Recognition of a DNA repair methyltransferase by a helical minibinder

The target was a methylated-DNA--[protein]-cysteine S-methyltransferase from Actinomycetota, or possibly one domain of it. Its binding site comprised one face of a helix, the loop following it, and a neighboring strand and loop near the amino terminus.

Target sequence: MQRAVRSAPYPTEWGPGWVCWDPTGIVHIDLPGAVRPAADNHTIPPEVSALCASLEAYFAGIGELPAAPGLVARAGTTPWRAAVYRIVSAIVTGTTMTYTEVAAAAARPGAARAVGAAMAANPFAPVIPCHRVVGSDGSLRGYRGGVAMKQRLLAMEGSP

Starting binder, 86 residues: GEEELVEELKKAIEEGDEEGLAKILEKLVEIAKKQKGKPSKSIKRMARILKRLPKKKKKHVKRAYSRLIQEHPEKAKMVVKLVRSQ

Predicted structure:
Amino acid sequence: MQRAVRSAPYPTEWGPGWVCWDPTGIVHIDLPGAVRPAADNHTIPPEVSALCASLEAYFAGIGELPAAPGLVARAGTTPWRAAVYRIVSAIVTGTTMTYTEVAAAAARPGAARAVGAAMAANPFAPVIPCHRVVGSDGSLRGYRGGVAMKQRLLAMEGSP
Amino acid sequence: GEEELVEELKKAIEEGDEEGLAKILEKLVEIAKKQKGKPSKSIKRMARILKRLPKKKKKHVKRAYSRLIQEHPEKAKMVVKLVRSQ
């Protein structure tokens, strides 16, 4: 039997986002604008409830994104992706790194496209803050929640 | 009163008084609880100030909020709801 994935909403002014979990732990974060049926009535684990509260405060512009080394480890399905997500998670709010800079920090200079692939595969945006990775020309390239959402997050965080 | 609290909020933000901000956020919630979901014009004004902070002032409020969530998570949650509603 496959495990049931459960979800809990975090409200934002752009609609709800969702934190999703199964018996192994948190497996995915949906950015605001995702469509899901009404929230589960099951007991919400404390770690899920805490993450939802942190995301609500972050999207309200009043709280910081939490450090989530457990989610970083879970997202890193290969040693390369784990290194990339660790580097990206260390980018300070209000600052950015380029795809090229992340690749170099992950000991694979020239691997900017592979960094882009890791950003696209990030299951825990914005907690693993791939929105803080930008093109060397300042272009936003892409984002799981769309470029408009990436622009919003950077503006909320005070990035240039 | 409430108008005095609005001015205290503005001053604490301008001065970067993070301890004072945390106490003002607690008072904001206490007053809002007594209003039972019908916030006064002063409470709405404070929520708008918090929502629309200039970039340089946001860090002080975020640090005050971080203190509040550690000590009084229920109050911190209500601050977020008030700010989001504006």
């Amino acid at each position: 039997m496959q495990r049931a994935v459960r979800s809990a909403p975090y409200p934002t002014e752009w609609g709800p986002g969702w934190v999703c979990w199964d018996p192994t732990g948190i497996v995915h974060i949906d950015l605001p604008g995702a469509v899901r049926p009404a929230a589960d009535n099951h007991t919400i684990p404390p770690e899920v409830s805490a993450l939802c509260a942190s995301l609500e405060a972050y999207f309200a512009g009043i709280g910081e994104l939490p450090a989530a080394p457990g989610l970083v480890a879970r997202a890193g399905t290969t040693p390369w992706r784990a290194a990339v997500y660790r580097i990206v998670s260390a980018i300070v709010t209000g600052t950015t790194m380029t795809y090229t800079e992340v690749a170099a920090a992950a000991a694979r200079p020239g691997a900017a496209r592979a960094v882009g692939a890791a950003m696209a595969a990030n299951p825990f945006a914005p907690v693993i803050p791939c929105h803080r990775v930008v093109g060397s020309d300042g272009s936003l390239r892409g984002y799981r929640g769309g470029v408009a959402m990436k622009q919003r997050l950077l503006a909320m965080e005070g990035s240039p | 009163g409430e108008e005095e609290l609005v001015e205290e909020l503005k001053k604490a933000i301008e001065e970067g008084d993070e301890e004072g901000l945390a106490k003002i956020l607690e008072k904001l919630v206490e007053i809002a609880k007594k209003q039972k979901g019908k916030p006064s014009k002063s409470i709405k004004r404070m929520a708008r100030i918090l929502k629309r902070l200039p970039k340089k002032k946001k860090k002080h409020v975020k640090r005050a909020y971080s203190r509040l969530i550690q000590e009084h998570p229920e109050k911190a949650k209500m601050v977020v709801k008030l700010v989001r509603s504006q």

The target helix presented Ser49, Ala50, Cys52, Ala53, Ser54, Glu56, Ala57 and Ala60, flanked by Gly61 to Glu64 and Pro9 to Glu13. Each mutant was made from the best binder so far, called the baseline, and compared with it. All structures and binding outcomes described here were computed, not measured.

The first mutant was Lys58Arg + Lys81Leu + Arg84Leu. Binder Lys58 had hydrogen-bonded to the backbone of target Met156, Lys81 had no lasting partner, and Arg84 had lain against target Pro11 and Thr12 while pairing with Glu56. The combination seemed to diminish predicted affinity. No reliable bound arrangement emerged, so the loss could not be traced to any one replacement.

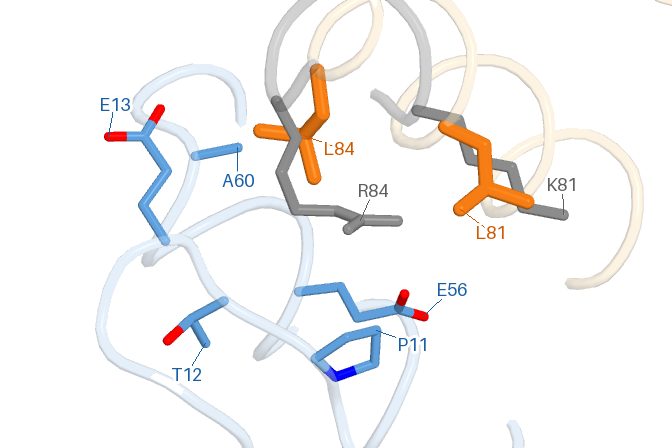
Arg84Leu and Lys81Leu near target Pro11, Thr12 and Glu56, with old side chains gray, new ones orange and target residues blue. Throughout, dashed lines are the polar contacts of just the one model drawn; some don't hold up in repeat predictions, and the text doesn't count them.

Tyr65Leu replaced an aromatic ring on binder helix 4 that had rested on target Ala57, Ile62 and Gly63. This mutant was predicted to associate far more readily and became the baseline. Leucine still touched Ala57 and Ile62, binder Ile69 gained target Ala50 and Ala53, and binder Lys58 moved its hydrogen bond to the backbone of target Gly61. Binder Val61 lost its packing and Arg84 its salt bridge. The smaller side chain probably let helix 4 settle better against the target's alanine-rich face.

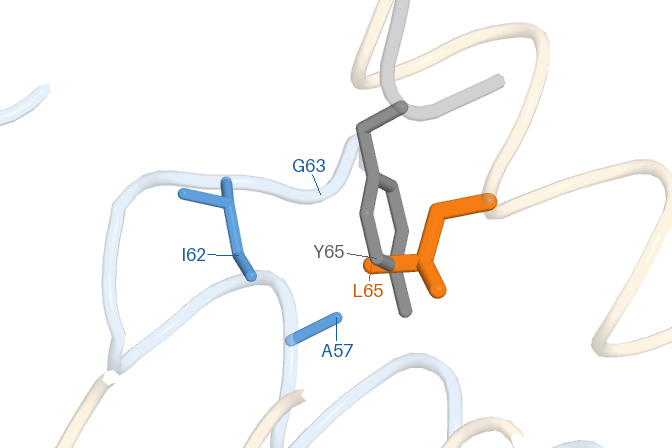
Tyr65Leu beside target Ala57, Ile62 and Gly63.

Lys58His + Leu65Val + Lys77Ile altered that hydrogen bond donor, the new leucine, and a helix 5 lysine lying along target Cys52, Ala53 and Glu56. As a binder, it was expected to rank far below the baseline. His58 held no steady contact, Val65 reached only target Ile62, and Ile77 only target Ala53. The shorter side chains may together have covered too little of the site.

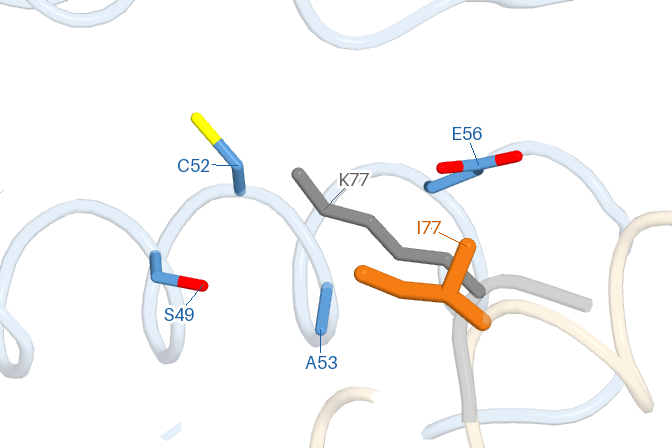
Lys77Ile beside target Cys52, Ala53 and Glu56.

In Ile31Val + Leu65Ile + Val80Pro, the first position had no regular target contact, Leu65 had touched target Ala57 and Ile62, and Val80 had touched target Glu56 and Ala57. Computation placed the mutant far below the baseline. Ile65 kept only Ile62, Pro80 added Ile62 to valine's partners, and binder Lys58 lost its hydrogen bond. Proline lacks the amide hydrogen that sustains a helix and may have disturbed helix 5, although its effect was not isolated.

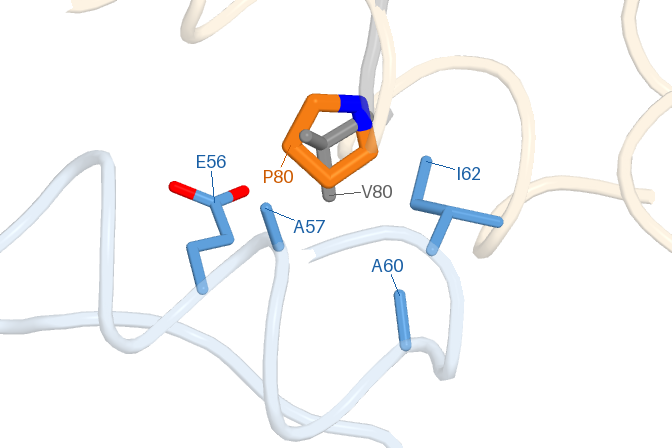
Val80Pro with target Glu56, Ala57, Ala60 and Ile62.

Ile69Arg changed a residue seated on target Ala50, Ala53 and Ser54. When it was introduced, predicted binding declined sharply. The binder could no longer be placed with confidence. A long, charged side chain was probably ill suited to a patch of small residues that offered no countercharge.

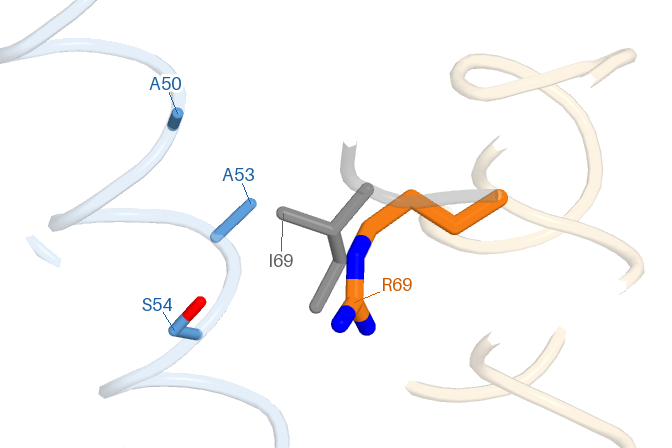
Ile69Arg with target Ala50, Ala53 and Ser54.

Lys77Glu reversed the charge of the side chain lying along target Cys52, Ala53 and Glu56. Modeling suggested a large loss of affinity. Glu77 packed only against Ala53 and brought its carboxylate close to that of Glu56, making repulsion a likely cause. Binder Arg84 recovered its salt bridge with Glu56, evidently without compensating.

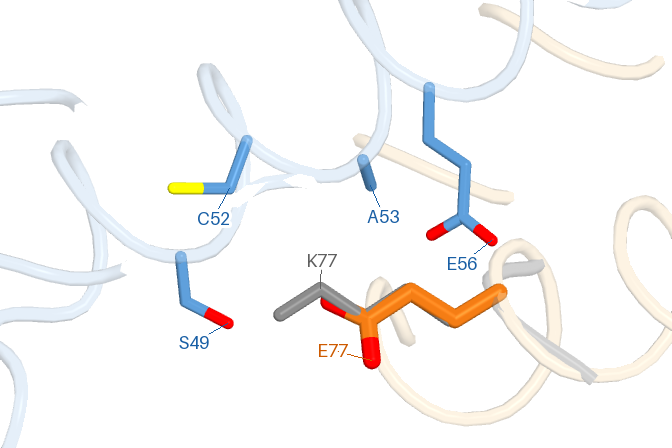
Lys77Glu near target Cys52, Ala53 and Glu56.

Leu50Thr + Lys58Ala + Lys77Met replaced a leucine that grazed target Ile62, the lysine bonded to target Gly61, and the lysine beside target Glu56. Predicted affinity seemed greatly diminished. Thr50 and Ala58 had no lasting partners and Met77 touched only target Ala53, although binder Val80 and Arg84 gained contacts. Losing a backbone hydrogen bond and a positive charge near Glu56 may both have mattered.

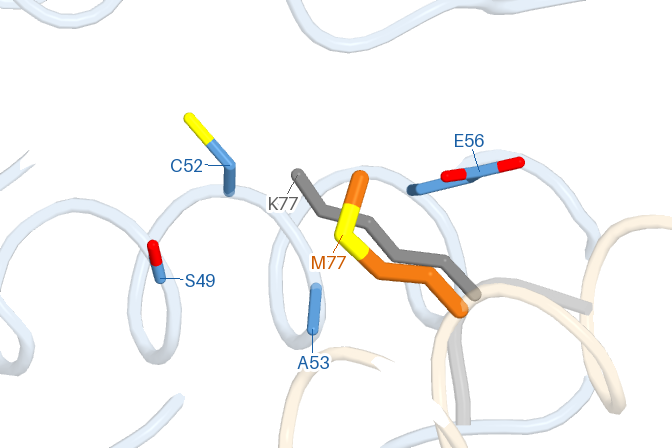
Lys77Met near target Cys52, Ala53 and Glu56.

Pro73Phe put an aromatic ring early in helix 5, where proline had met target Ser49. The mutant was predicted to associate far less readily than the baseline. No dependable complex was obtained, but one possibility was that this edge of the interface lacked room for the ring.

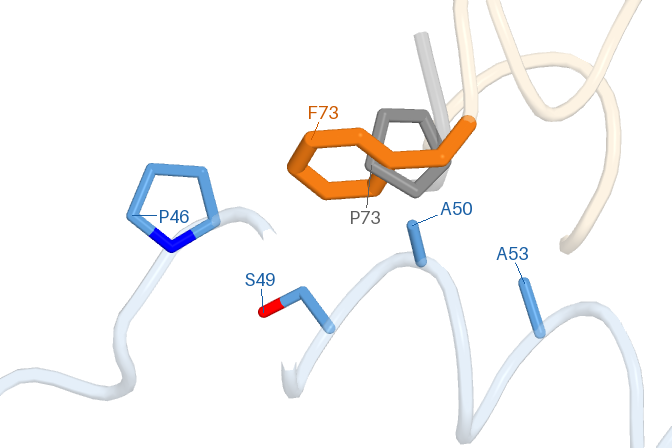
Pro73Phe with target Pro46, Ser49, Ala50 and Ala53.

Lys62Arg preserved the charge of a binder residue running along target Ile62, Gly63 and Glu64. The resulting binder was expected to rank far below the baseline. Arginine kept those contacts and hydrogen-bonded to the backbone of target Gly61, while binder Lys58 lost its bond to the same residue. The two may have competed, though this exchange hardly explained so large a decline.

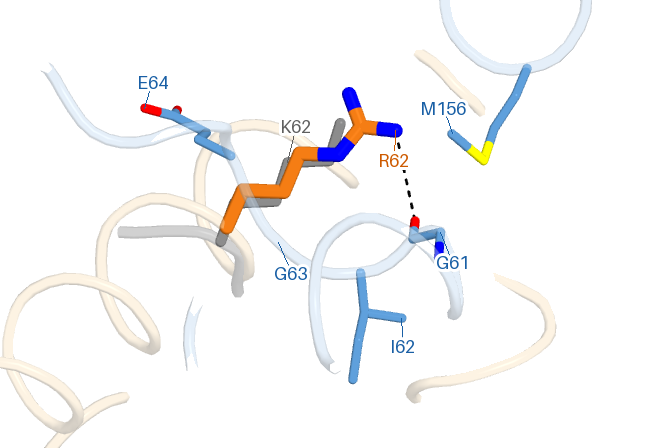
Lys62Arg with target Gly61 to Glu64 and Met156.

Lys58Ala + Ile69Met + Lys77Val changed the binder's partners for target Gly61, for Ala50, Ala53 and Ser54, and for Cys52, Ala53 and Glu56, respectively. The calculations put it far below the baseline. Without a credible bound structure, the individual effects could not be separated.

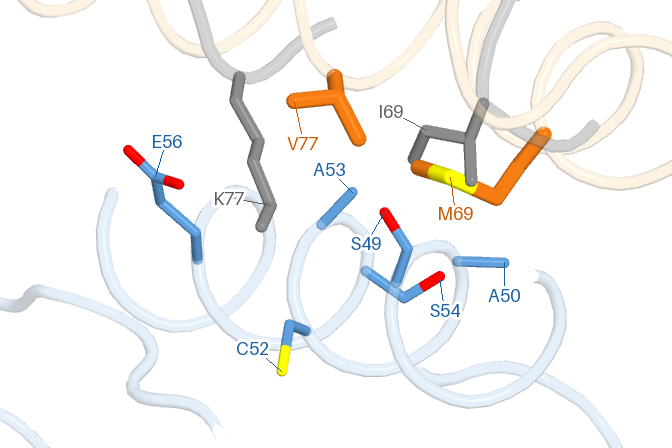
Ile69Met and Lys77Val near target Ala50, Ala53, Ser54 and Glu56.

Leu65Trp + Pro73Met + Val80Leu enlarged binder residues that between them had touched target Ser49, Glu56, Ala57 and Ile62. With these replacements, computed binding fell steeply. The binder's position became uncertain, perhaps because the combined bulk held its helices away from the target.

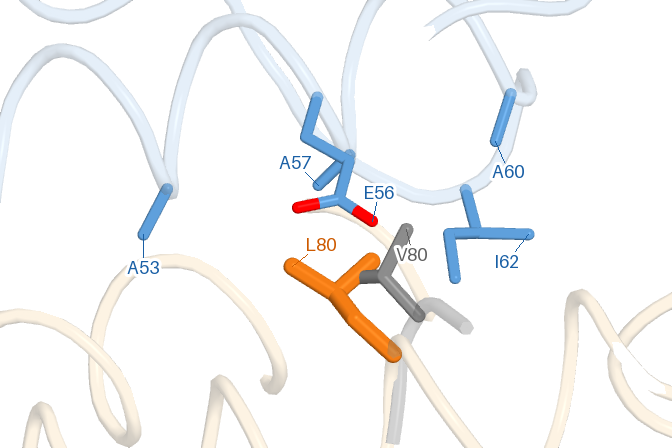
Val80Leu with target Ala53, Glu56, Ala57 and Ile62.

Lys77Arg exchanged an amine for a guanidinium group on the side chain touching target Cys52, Ala53 and Glu56. Modeling suggested that the binder gained affinity, and this mutant became the baseline. Arg77 still lay against Ala53 and Glu56, but now formed a salt bridge with Glu56 and a hydrogen bond to the backbone of target Pro9. Its reach and multiple donors probably allowed it to engage the target's helix and strand at once.

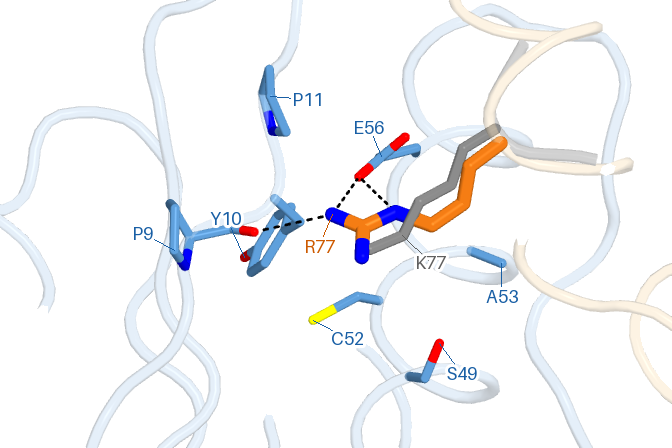
Lys77Arg with target Pro9, Cys52, Ala53 and Glu56.

Glu8Leu + His72Ser + Val80Ala changed two binder residues without steady target contacts and shortened the valine on target Glu56 and Ala57. The combination seemed to leave predicted affinity about intact and was not retained. Ala80 touched only Glu56, with which binder Arg84 regained its salt bridge. The lost packing and the added ion pair may have offset each other.

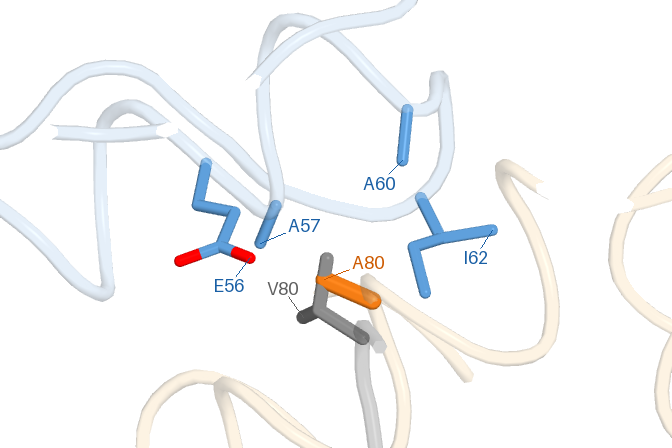
Val80Ala beside target Glu56, Ala57, Ala60 and Ile62.

Leu21Ile altered a residue in binder helix 2, away from the target. The mutant was predicted to associate about as readily as the baseline, which was kept. Isoleucine likewise made no target contact, consistent with a conservative change outside the interface.

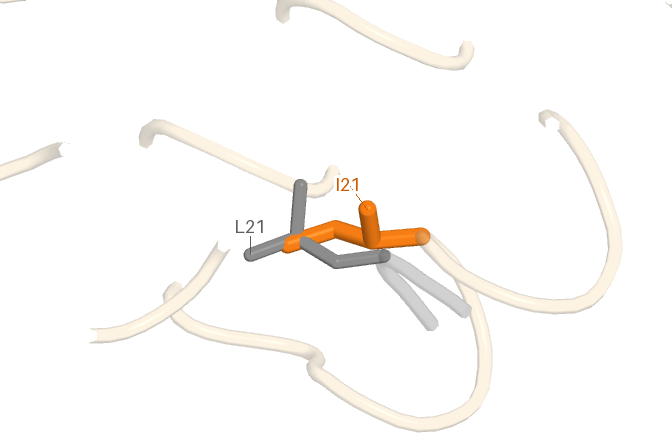
Leu21Ile, with no target residue near enough to be drawn.

Ile69Val removed one carbon from the side chain covering target Ala50, Ala53 and Ser54. This binder was expected to rank below the baseline. Valine kept both alanines but no longer reached Ser54, suggesting that the full length of isoleucine was useful.

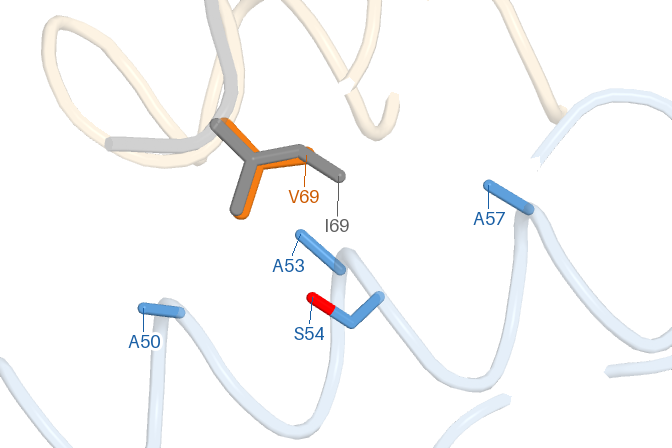
Ile69Val with target Ala50, Ala53, Ser54 and Ala57.

In Leu65Ile + Val80Ala + Ser85Glu, the leucine had touched target Ala57 and Ile62, the valine target Glu56 and Ala57, and the serine no target residue consistently. Computation placed the mutant above the baseline, and all three replacements were carried forward. Ile65 retained Ile62, Ala80 retained Glu56, Glu85 found no partner, and binder Arg84 again paired with Glu56. Alanine may have made room for that pairing, but Val80Ala had also appeared in a neutral mutant and Leu65Ile in a much poorer one. The gain could be credited only to the combination.

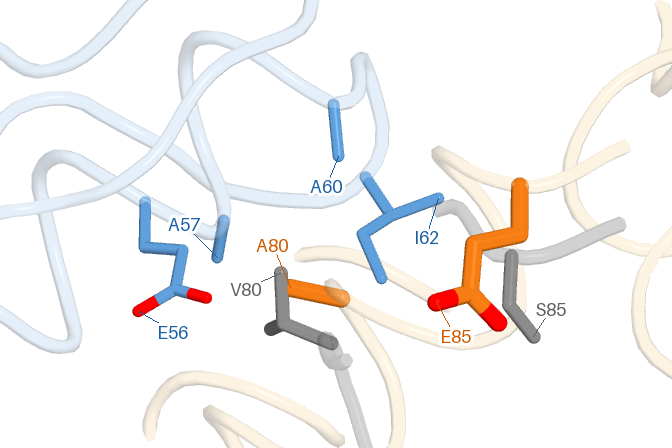
Val80Ala and Ser85Glu with target Glu56, Ala57, Ala60 and Ile62.

Ala80Ile enlarged the alanine that now rested on target Glu56. When it was introduced, predicted binding declined. Isoleucine touched target Ala53 and Ala57 as well as Glu56, but binder Arg84 lost its salt bridge. The added bulk probably interfered with that arginine, one helical turn away, at a cost that broader packing did not repay.

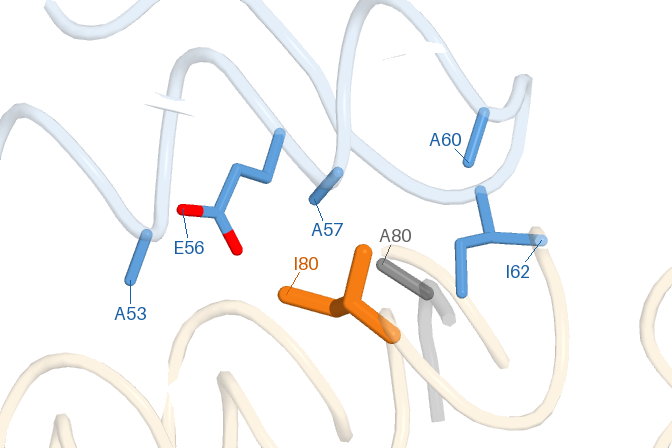
Ala80Ile beside target Ala53, Glu56 and Ala57.

The best design overall was therefore Tyr65Ile + Lys77Arg + Val80Ala + Ser85Glu relative to the starting binder. It had a confidently modeled interface and was predicted to bind far better than the start.

Final sequence: GEEELVEELKKAIEEGDEEGLAKILEKLVEIAKKQKGKPSKSIKRMARILKRLPKKKKKHVKRAISRLIQEHPEKARMVAKLVREQ

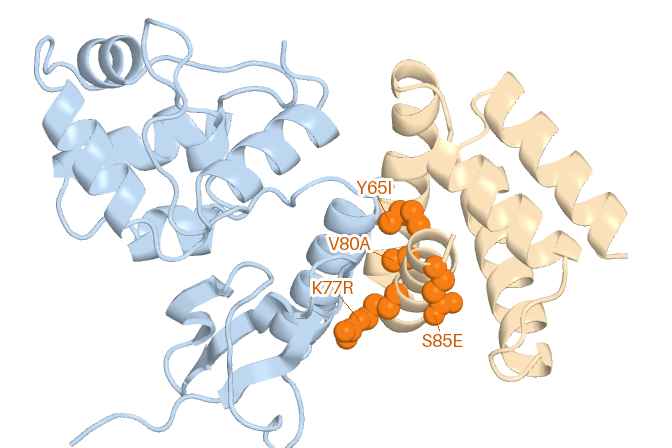
The final complex, with the target pale blue, the binder pale orange and side chains that differ from the start as orange spheres.

Against this target, the predictions favored medium-sized aliphatic side chains on binder helix 4. Isoleucine at position 69 covered target Ala50, Ala53 and Ser54 and outperformed both valine and arginine. Position 65 met target Ile62 with leucine or, in the final combination, isoleucine. Binder Val61 and Val83 also packed against that target residue, and along the target loop lysine was preferred to arginine at binder position 62.

On helix 5, the predictions favored positive charge around target Glu56, especially an arginine at position 77 that also reached the backbone of target Pro9. In the final model, binder Arg84 engaged Glu56 and the backbone of target Pro11, and binder Lys51 paired with target Glu13. The Arg84 salt bridge alone was no guide to quality, since several much poorer mutants also formed it. Between the two arginines, alanine was preferred to isoleucine at position 80. The predictions disfavored an acid at binder position 77, tyrosine at 65 and phenylalanine at 73. Less certainly, because they were tried only in combinations, they also argued against proline at 80, uncharged residues at 77 and replacement of Lys58.